# Designing a minibinder against a pentapeptide repeat protein

A tryptophan stood out on the target, a pentapeptide repeat-containing protein from Pseudolysobacter antarcticus. Its broad indole ring lay against the second helix of a 64-residue minibinder. Every structure and binding outcome described here came from computational prediction, and none from experiment.

Target sequence: MGQRHLEGQGHDFRAPELGAEVPGSGTKKPRKHVIEIRDDLGEVLCKIRVADLASGLAGADMQGVFGYSAQLQGQNMSGAEMYWAHLTGADLSFAILTGADMRGAFLNDAICRHANFRSANLGRDNLGGRTSILGTDFTDAVLNGAILDGAVFDDRTIFPKGYHPKSHGLIHFNELASTEAIAKAHKRKK

Starting binder: RRKKQFKEMKAELRFKLSQLEDFGSPEEKKEYIKKILELAKKFDYTDDAKKIFIKALEEVLEEL

The predicted pose of the binder on its target:
């Protein structure tokens, strides 16, 4: 049974420690270079500091990044820290996301065709917050070894051929709506 | 366009918070949004993107 009550307000909710820590807790390269994240109109959304341009966004700290409609086609984001990343409508076609930490991310309506999610974590965040993939297009994406347990999909979500979401622990949006209605009615009886 | 993204951002945050009803008290929901806000402020956004994203988080936090 999950721990619902706090021992005071000091509940240990937090982003993954790797992403929450101050950079440089061990030896690491200075992040002297900048990669601009642009949207589908070419406008810069944000600038991500990286150690070198040749590696792209590999291993980059992108936790909580705002990336609505971000154009990330073909980008190397292997091992990137993308906890709570907001990538609704982003184009991730052919992106390399192997081993990325994407727990609690928003990928609604993202285009992930041919993207490589091998060993990526798209599961629940520290408080059980779900990754959202409503309407996400995973046509020909690699999902082998990816964790999607608890992720929320709907009828518009497209999975690679042969991928069966419920056998991998994903939940359909309509199941959540029904469960929430029942829980909400039960809570209001006081 | 930015107005639409602002509304969509708030709707997504509200949806995420609704998924926490079985696990989250009002205080835990506030802490959840506060943590996202802290993470968001670490990046070098353009002024326009920052106004949309940070403002949406702040408004959702105020609703709690």
């Amino acid at each position: 049974m999950g721990q619902r009550h706090l021992e005071g307000q000091g509940h240990d909710f937090r982003a993954p420690e790797l992403g929450a820590e101050v950079p440089g807790s061990g030896t690491k390269k200075p992040r002297k270079h900048v990669i601009e994240i642009r949207d589908d109109l070419g406008e810069v959304l944000c600038k991500i500091r990286v150690a070198d341009l040749a590696s792209g966004l590999a291993g980059a700290d992108m936790q909580g990044v705002f990336g609505y409609s971000a154009q990330l086609q073909g980008q190397n984001m292997s091992g990137a820290e993308m906890y709570w990343a907001h990538l609704t409508g982003a184009d991730l076609s052919f992106a390399i996301l192997t081993g990325a930490d994407m727990r609690g991310a928003f990928l609604n309506d993202a285009i992930c065709r041919h993207a490589n999610f091998r060993s990526a974590n798209l599961g629940r965040d520290n408080l059980g917050g779900r990754t959202s993939i409503l309407g996400t297009d995973f046509t020909d994406a690699v999902l082998n070894g990816a964790i999607l347990d608890g992720a929320v999909f709907d009828d518009r979500t497209i999975f690679p051929k042969g991928y069966h979401p419920k056998s991998h622990g994903l939940i359909h949006f309509n199941e959540l709506a029904s469960t929430e209605a029942i829980a909400k009615a039960h809570k209001r009886k006081k | 366009r930015r107005k639409k993204q602002f509304k969509e951002m708030k709707a997504e945050l509200r949806f995420k918070l609704s998924q926490l009803e079985d696990f989250g008290s009002p205080e835990e929901k506030k802490e959840y949004i506060k943590k996202i806000l802290e993470l968001a402020k670490k990046f070098d956004y353009t002024d326009d993107a920052k106004k949309i994203f940070i403002k949406a988080l702040e408004e959702v936090l105020e609703e709690l």

Besides meeting that tryptophan, Trp84, the binder ran its first helix across target Tyr68 and Phe106 and brought its third against target Phe66. Each trial mutated the best binder so far, called the template, and was compared with it.

## 1. Glu12Arg + Leu20Arg

In the binder's first helix, Glu12 hydrogen-bonded to target Tyr68, Thr88 and Asn108 and lay against Phe106, while Leu20 grazed target Leu127, Gly128 and Gly129. The mutations rendered the binder far less potent in predicted binding. The variant could not be placed reliably on the target, so no contacts could explain the loss.

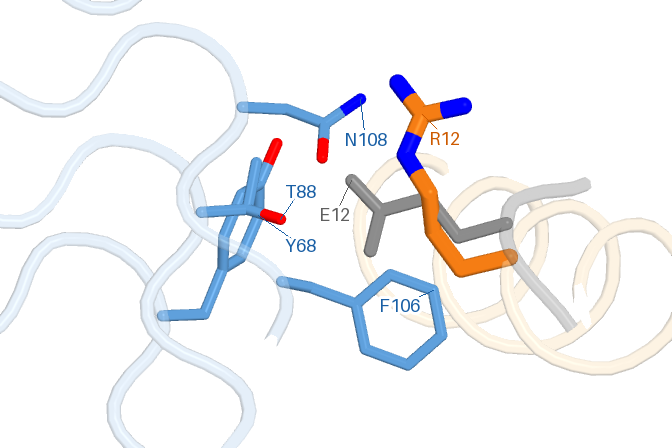
Glu12Arg is shown with the old side chain in gray, the new in orange, and target Tyr68, Thr88, Phe106 and Asn108 in blue. Throughout, dashed lines are the polar contacts of just the one model drawn; a bond that most other predictions lack is treated as absent in the text.

## 2. Glu12Ala + Phe23Met

The binder's hydrogen-bonding Glu12 was shortened, and its Phe23, a loop residue without a lasting target contact, became methionine. In predicted binding, the advantage went to the template. Ala12 kept only the packing against target Phe106, and Met23 brushed target Arg124 and Gly128. The missing hydrogen bonds were the likelier cause, although the mutations were not separated.

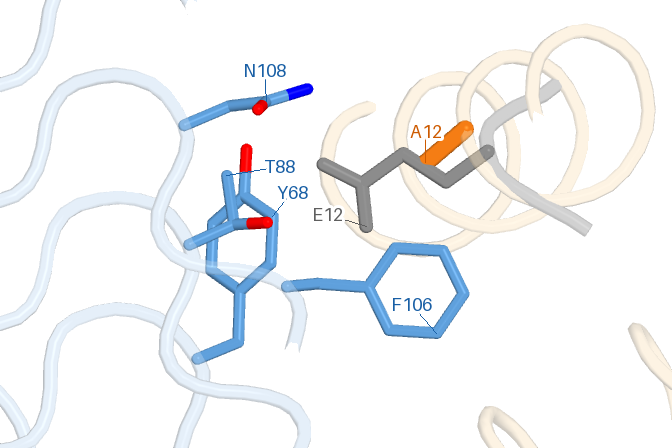
Glu12Ala is shown beside target Tyr68, Thr88, Phe106 and Asn108.

## 3. Glu12Met + Asp22Glu

Binder Glu12 traded its hydrogen-bonding carboxylate for a nonpolar chain, and Asp22, in a loop with no regular target partner, was lengthened. With these mutations made, the template was expected to remain the better binder. Met12 rested on target Phe106 and Asn108 without hydrogen bonds, and Glu22 found no partner. Filling the space at position 12 was apparently not enough.

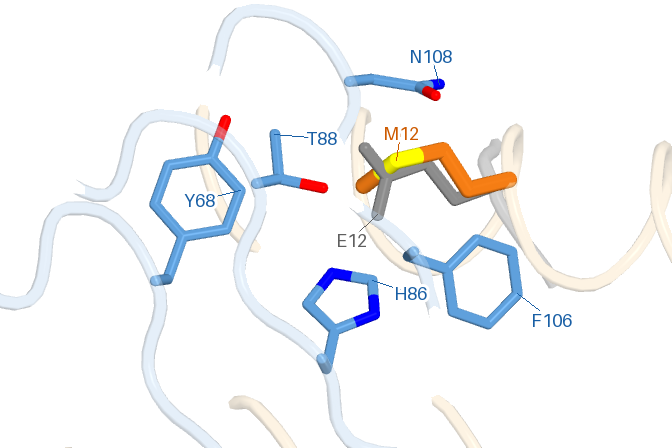
Glu12Met is shown among target Tyr68, His86, Thr88, Phe106 and Asn108.

## 4. Glu12Lys

A single mutation reversed the charge facing target Tyr68, Thr88 and Asn108. Introducing it brought a steep decline in predicted binding. Lys12 touched target Thr88 and Asn108, but the hydrogen bonds were gone. A carboxylate can accept hydrogen bonds from hydroxyl and amide groups, a role that lysine, arginine, alanine and methionine fill poorly or not at all. That offered a common explanation for these losses, with positive charge perhaps adding a further penalty.

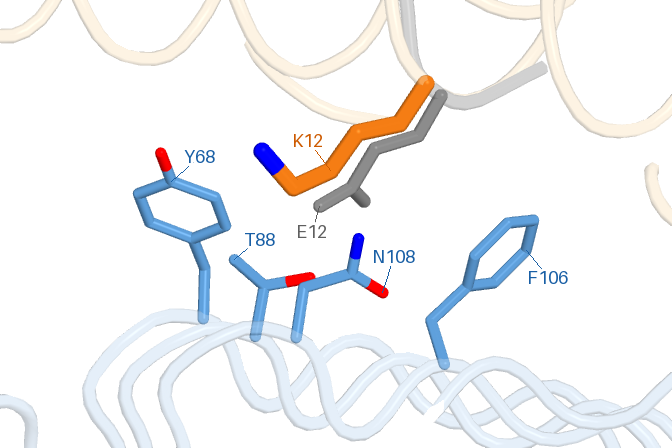
Glu12Lys is shown with target Tyr68, Thr88, Phe106 and Asn108.

## 5. Lys16Arg + Lys35His

Lys16, in the binder's first helix, hydrogen-bonded to the target backbone at Gly104 and Arg130 and leaned on Phe106. Lys35, in its second helix, lay against target Trp84. Relative to the template, the predicted binding outcome was a gain, and both mutations were carried forward.

Arg16 retained the target's Gly104 and Phe106 as partners and also reached Trp84. His35 stayed against that ring, although binder Tyr32 lost its hydrogen bond to it. Flat guanidinium and imidazole groups may suit this aromatic surface better than lysine does, but neither mutation could be credited alone.

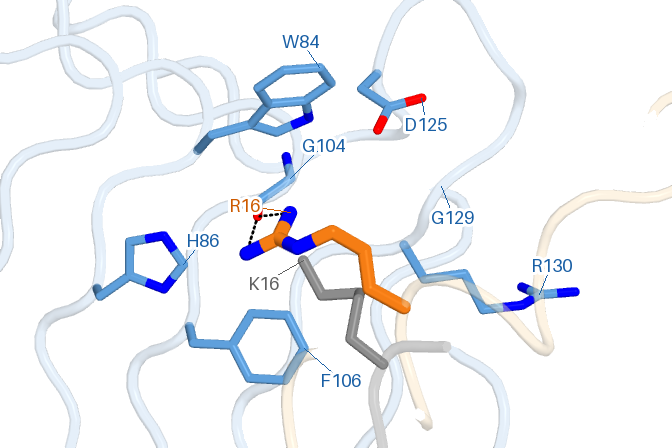
Lys16Arg is shown with target residues including Trp84, Gly104, Phe106 and Arg130.

## 6. Phe23Tyr

A hydroxyl was added to binder Phe23, which had no persistent hold on the target. The mutation left the binder about equally potent in predicted binding and was not kept. Tyr23 did settle against target Phe13 and Leu127, so additional contact did not by itself make a better design.

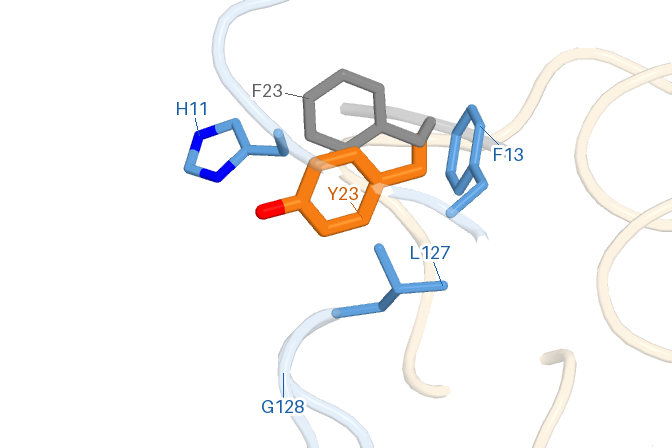
Phe23Tyr is shown near target His11, Phe13, Leu127 and Gly128, with the old binder overlaid on the new pose.

## 7. Ile36Gln

Ile36, in the binder's second helix, rested on target Trp84. When predicted binding was compared, the advantage went to the variant, which became the template. Gln36 still touched the tryptophan, but binder Glu12 and Arg16 now hydrogen-bonded to target His86, and binder Gln19 reached target Gly129. The benefit may therefore have been indirect, with a flexible, polar side chain letting other residues arrange themselves around the histidine.

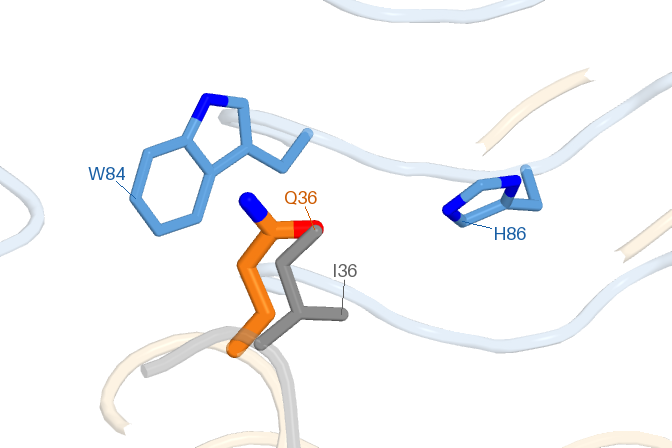
Ile36Gln is shown beside target Trp84 and His86.

## 8. Glu28Phe + Ala49Val

Glu28, in the binder's second helix, hydrogen-bonded to target His11 and touched Phe13. Ala49, in its third, met target Phe66. With both mutations in place, the template was outperformed in predicted binding, and the variant replaced it.

Phe28 lay against target Phe13 and Leu127, Val49 spanned target Leu45 and Phe66, and binder Phe23 also reached target Leu127. Broader nonpolar packing plausibly outweighed the loss of hydrogen bonds to target His11, Asp125 and the Val44 backbone. Each mutation's share remained unknown.

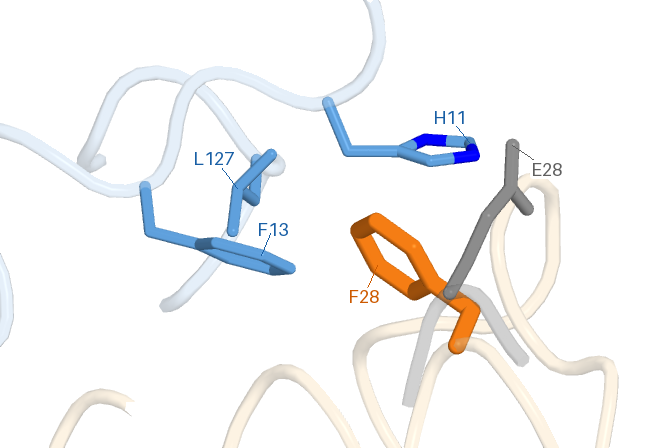
Glu28Phe is shown with target His11, Phe13 and Leu127.

## 9. Glu8Met + Ser18Lys

Along the binder's first helix, Glu8 leaned on target Tyr68 and Ser18 only skimmed target Glu180. Against the template, the predicted binding outcome was essentially a wash, and neither mutation was kept. Met8 added target Thr88 to its contacts, while Lys18 held no partner. Elsewhere, binder Arg16 gained a salt bridge to target Asp125 and binder Gln19 left target Gly129. These shifts may have been minor or may have cancelled out.

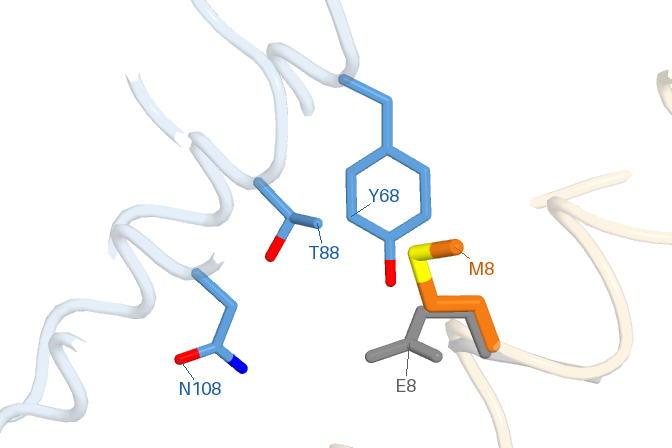
Glu8Met is shown near target Tyr68, Thr88 and Asn108.

## 10. Phe6Lys + His35Arg

Binder Phe6, in the first helix, made no consistent target contact, whereas His35 by now touched both target Phe13 and Trp84. The pair made the binder less potent in predicted binding. Lys6 stayed out of contact, and Arg35 kept the tryptophan but lost target Phe13. A compact ring may have fitted there better, or removing Phe6 may have disturbed the binder's own packing.

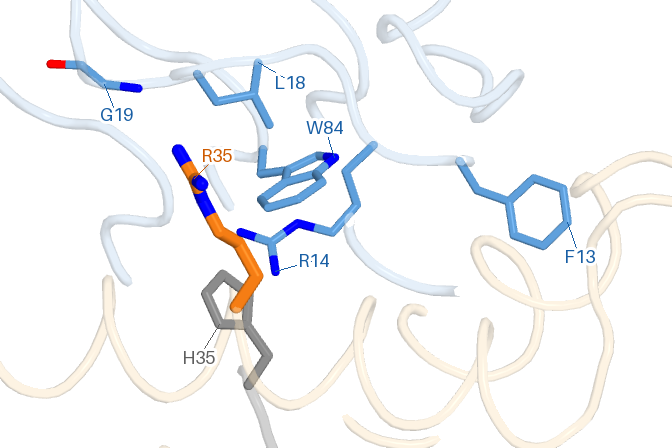
His35Arg is shown with target Phe13, Arg14, Leu18, Gly19 and Trp84.

## 11. Phe15Trp + Ser18Lys

Phe15, in the binder's first helix, sat against target Phe106 and Leu176, and Ser18 lay at the edge of target Glu180. The comparison of predicted binding ended in roughly a tie, so the template stood. Trp15 kept target Phe106 and exchanged Leu176 for Ser132 and Val152, while Lys18 again found no partner. The larger ring seemed to trade one patch for an equivalent one.

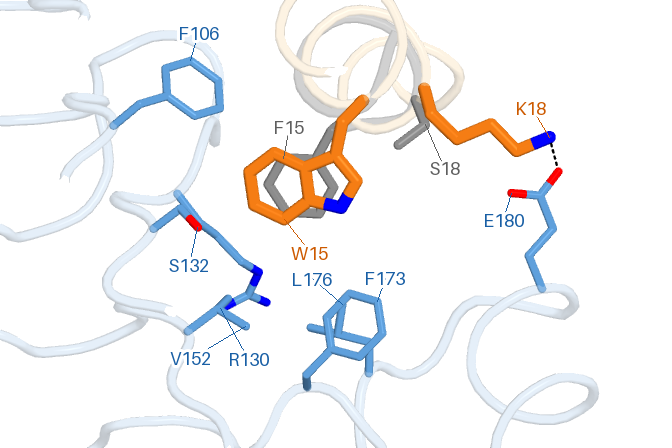
Phe15Trp + Ser18Lys is shown with target residues including Phe106, Ser132, Val152, Leu176 and Glu180.

## 12. Phe15Tyr + Phe23Tyr

Hydroxyls were added to binder Phe15, which touched target Phe106 and Leu176, and to Phe23, which touched target Leu127. With these mutations made, the template was approximately matched in predicted binding and was retained. Tyr15 met target Phe106 and Ile182, and Tyr23 stayed on target Leu127. Both positions appeared tolerant of a different aromatic ring.

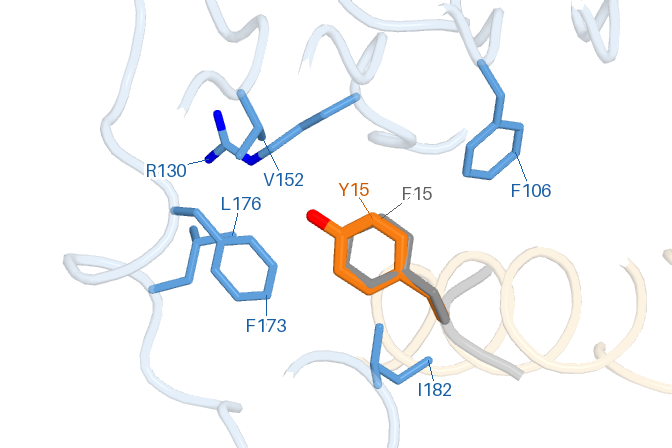
Phe15Tyr is shown with target residues including Phe106, Phe173, Leu176 and Ile182.

## 13. Leu13Met + Leu39Phe

Leu13, in the binder's first helix, made glancing contact with target His86, and Leu39, in its second, fitted against target Gln63 and Trp84. Introducing the pair produced a sharp decline in predicted binding.

Met13 reached target Phe106, and Phe39 added target Gly64 to its neighbours, while binder Leu20 and Phe23 came away from target Leu127. A bulky ring beside the tryptophan may have shifted the binder, but the contacts did not clearly explain so large a loss, and either mutation could have been responsible.

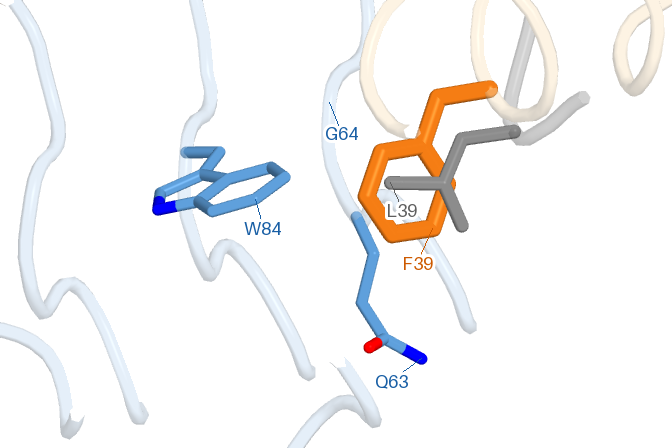
Leu39Phe is shown beside target Gln63, Gly64 and Trp84.

## 14. Met9Lys + Lys42Arg

Met9, in the binder's first helix, nestled among target Phe66, Tyr68 and His86. Lys42, in its second, formed a salt bridge with target Asp61. Compared with the template, the predicted binding outcome was a loss.

Arg42 preserved the salt bridge. Lys9 kept target Tyr68, left Phe66 and hydrogen-bonded to His86, which lost its bond to binder Glu12. Placing a charge among aromatic rings was the more plausible cause, though it was not tested alone.

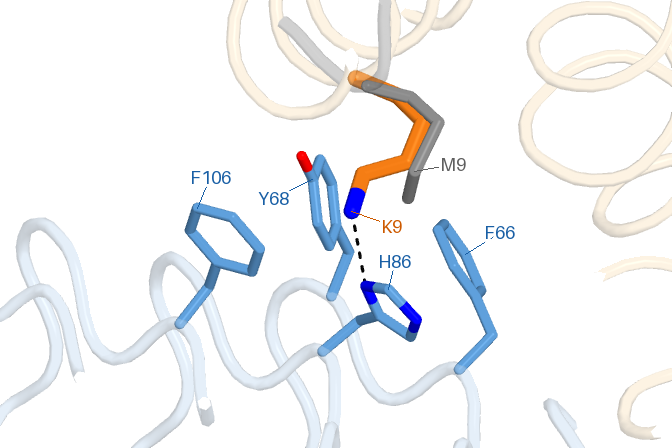
Met9Lys is shown among target Phe66, Tyr68, His86 and Phe106.

## 15. Phe53Tyr

Phe53, in the binder's third helix, pressed against target Phe66 and His86. The mutation rendered the binder less potent in predicted binding. Tyr53 kept target Phe66 and hydrogen-bonded to the Gly64 backbone, but lost His86. Binder Met9 also lost its backbone bond to target Tyr68, and binder Phe43 left target Val65. Accommodating the hydroxyl probably cost more than its new bond returned.

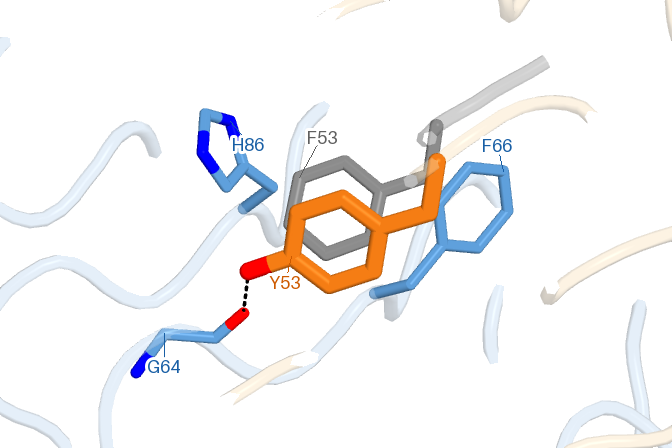
Phe53Tyr is shown with target Gly64, Phe66 and His86.

## What this target wanted from a binder

The best design was the template from trial 8, carrying Lys16Arg + Glu28Phe + Lys35His + Ile36Gln + Ala49Val. It was predicted to bind far better than the starting binder, and its interface was modelled with confidence.

Final binder: RRKKQFKEMKAELRFRLSQLEDFGSPEFKKEYIKHQLELAKKFDYTDDVKKIFIKALEEVLEEL

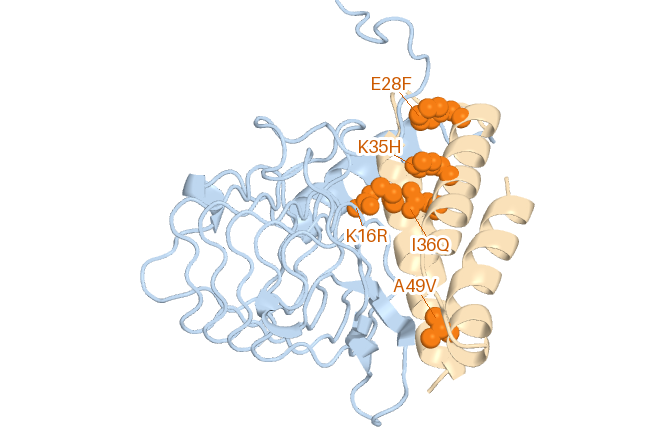
The final complex is shown with the target in pale blue, the binder in pale orange, and the side chains that differ from the start as orange spheres.

On the binder's first helix, the predictions favored glutamate at position 12, hydrogen-bonded to target Tyr68, His86 and Thr88. Paired mutations also pointed to nonpolar Met9 among the target's rings and to Arg16 against its backbone at Gly104 and Arg130. Binder positions 15 and 23 tolerated the other aromatic residues tried.

Around target Trp84, the predictions favored binder Gln36 and, less certainly, His35 and Leu39. They favored nonpolar cover on the flanking patches, with binder Phe28 on target Phe13 and Leu127 and binder Val49 and Phe53 on target Phe66, although Phe28 and Val49 were only tested together.

The predictions argued against removing or reversing the charge at binder position 12, against a hydroxyl at 53 and, more tentatively, against a charge at 9 or extra bulk at 39.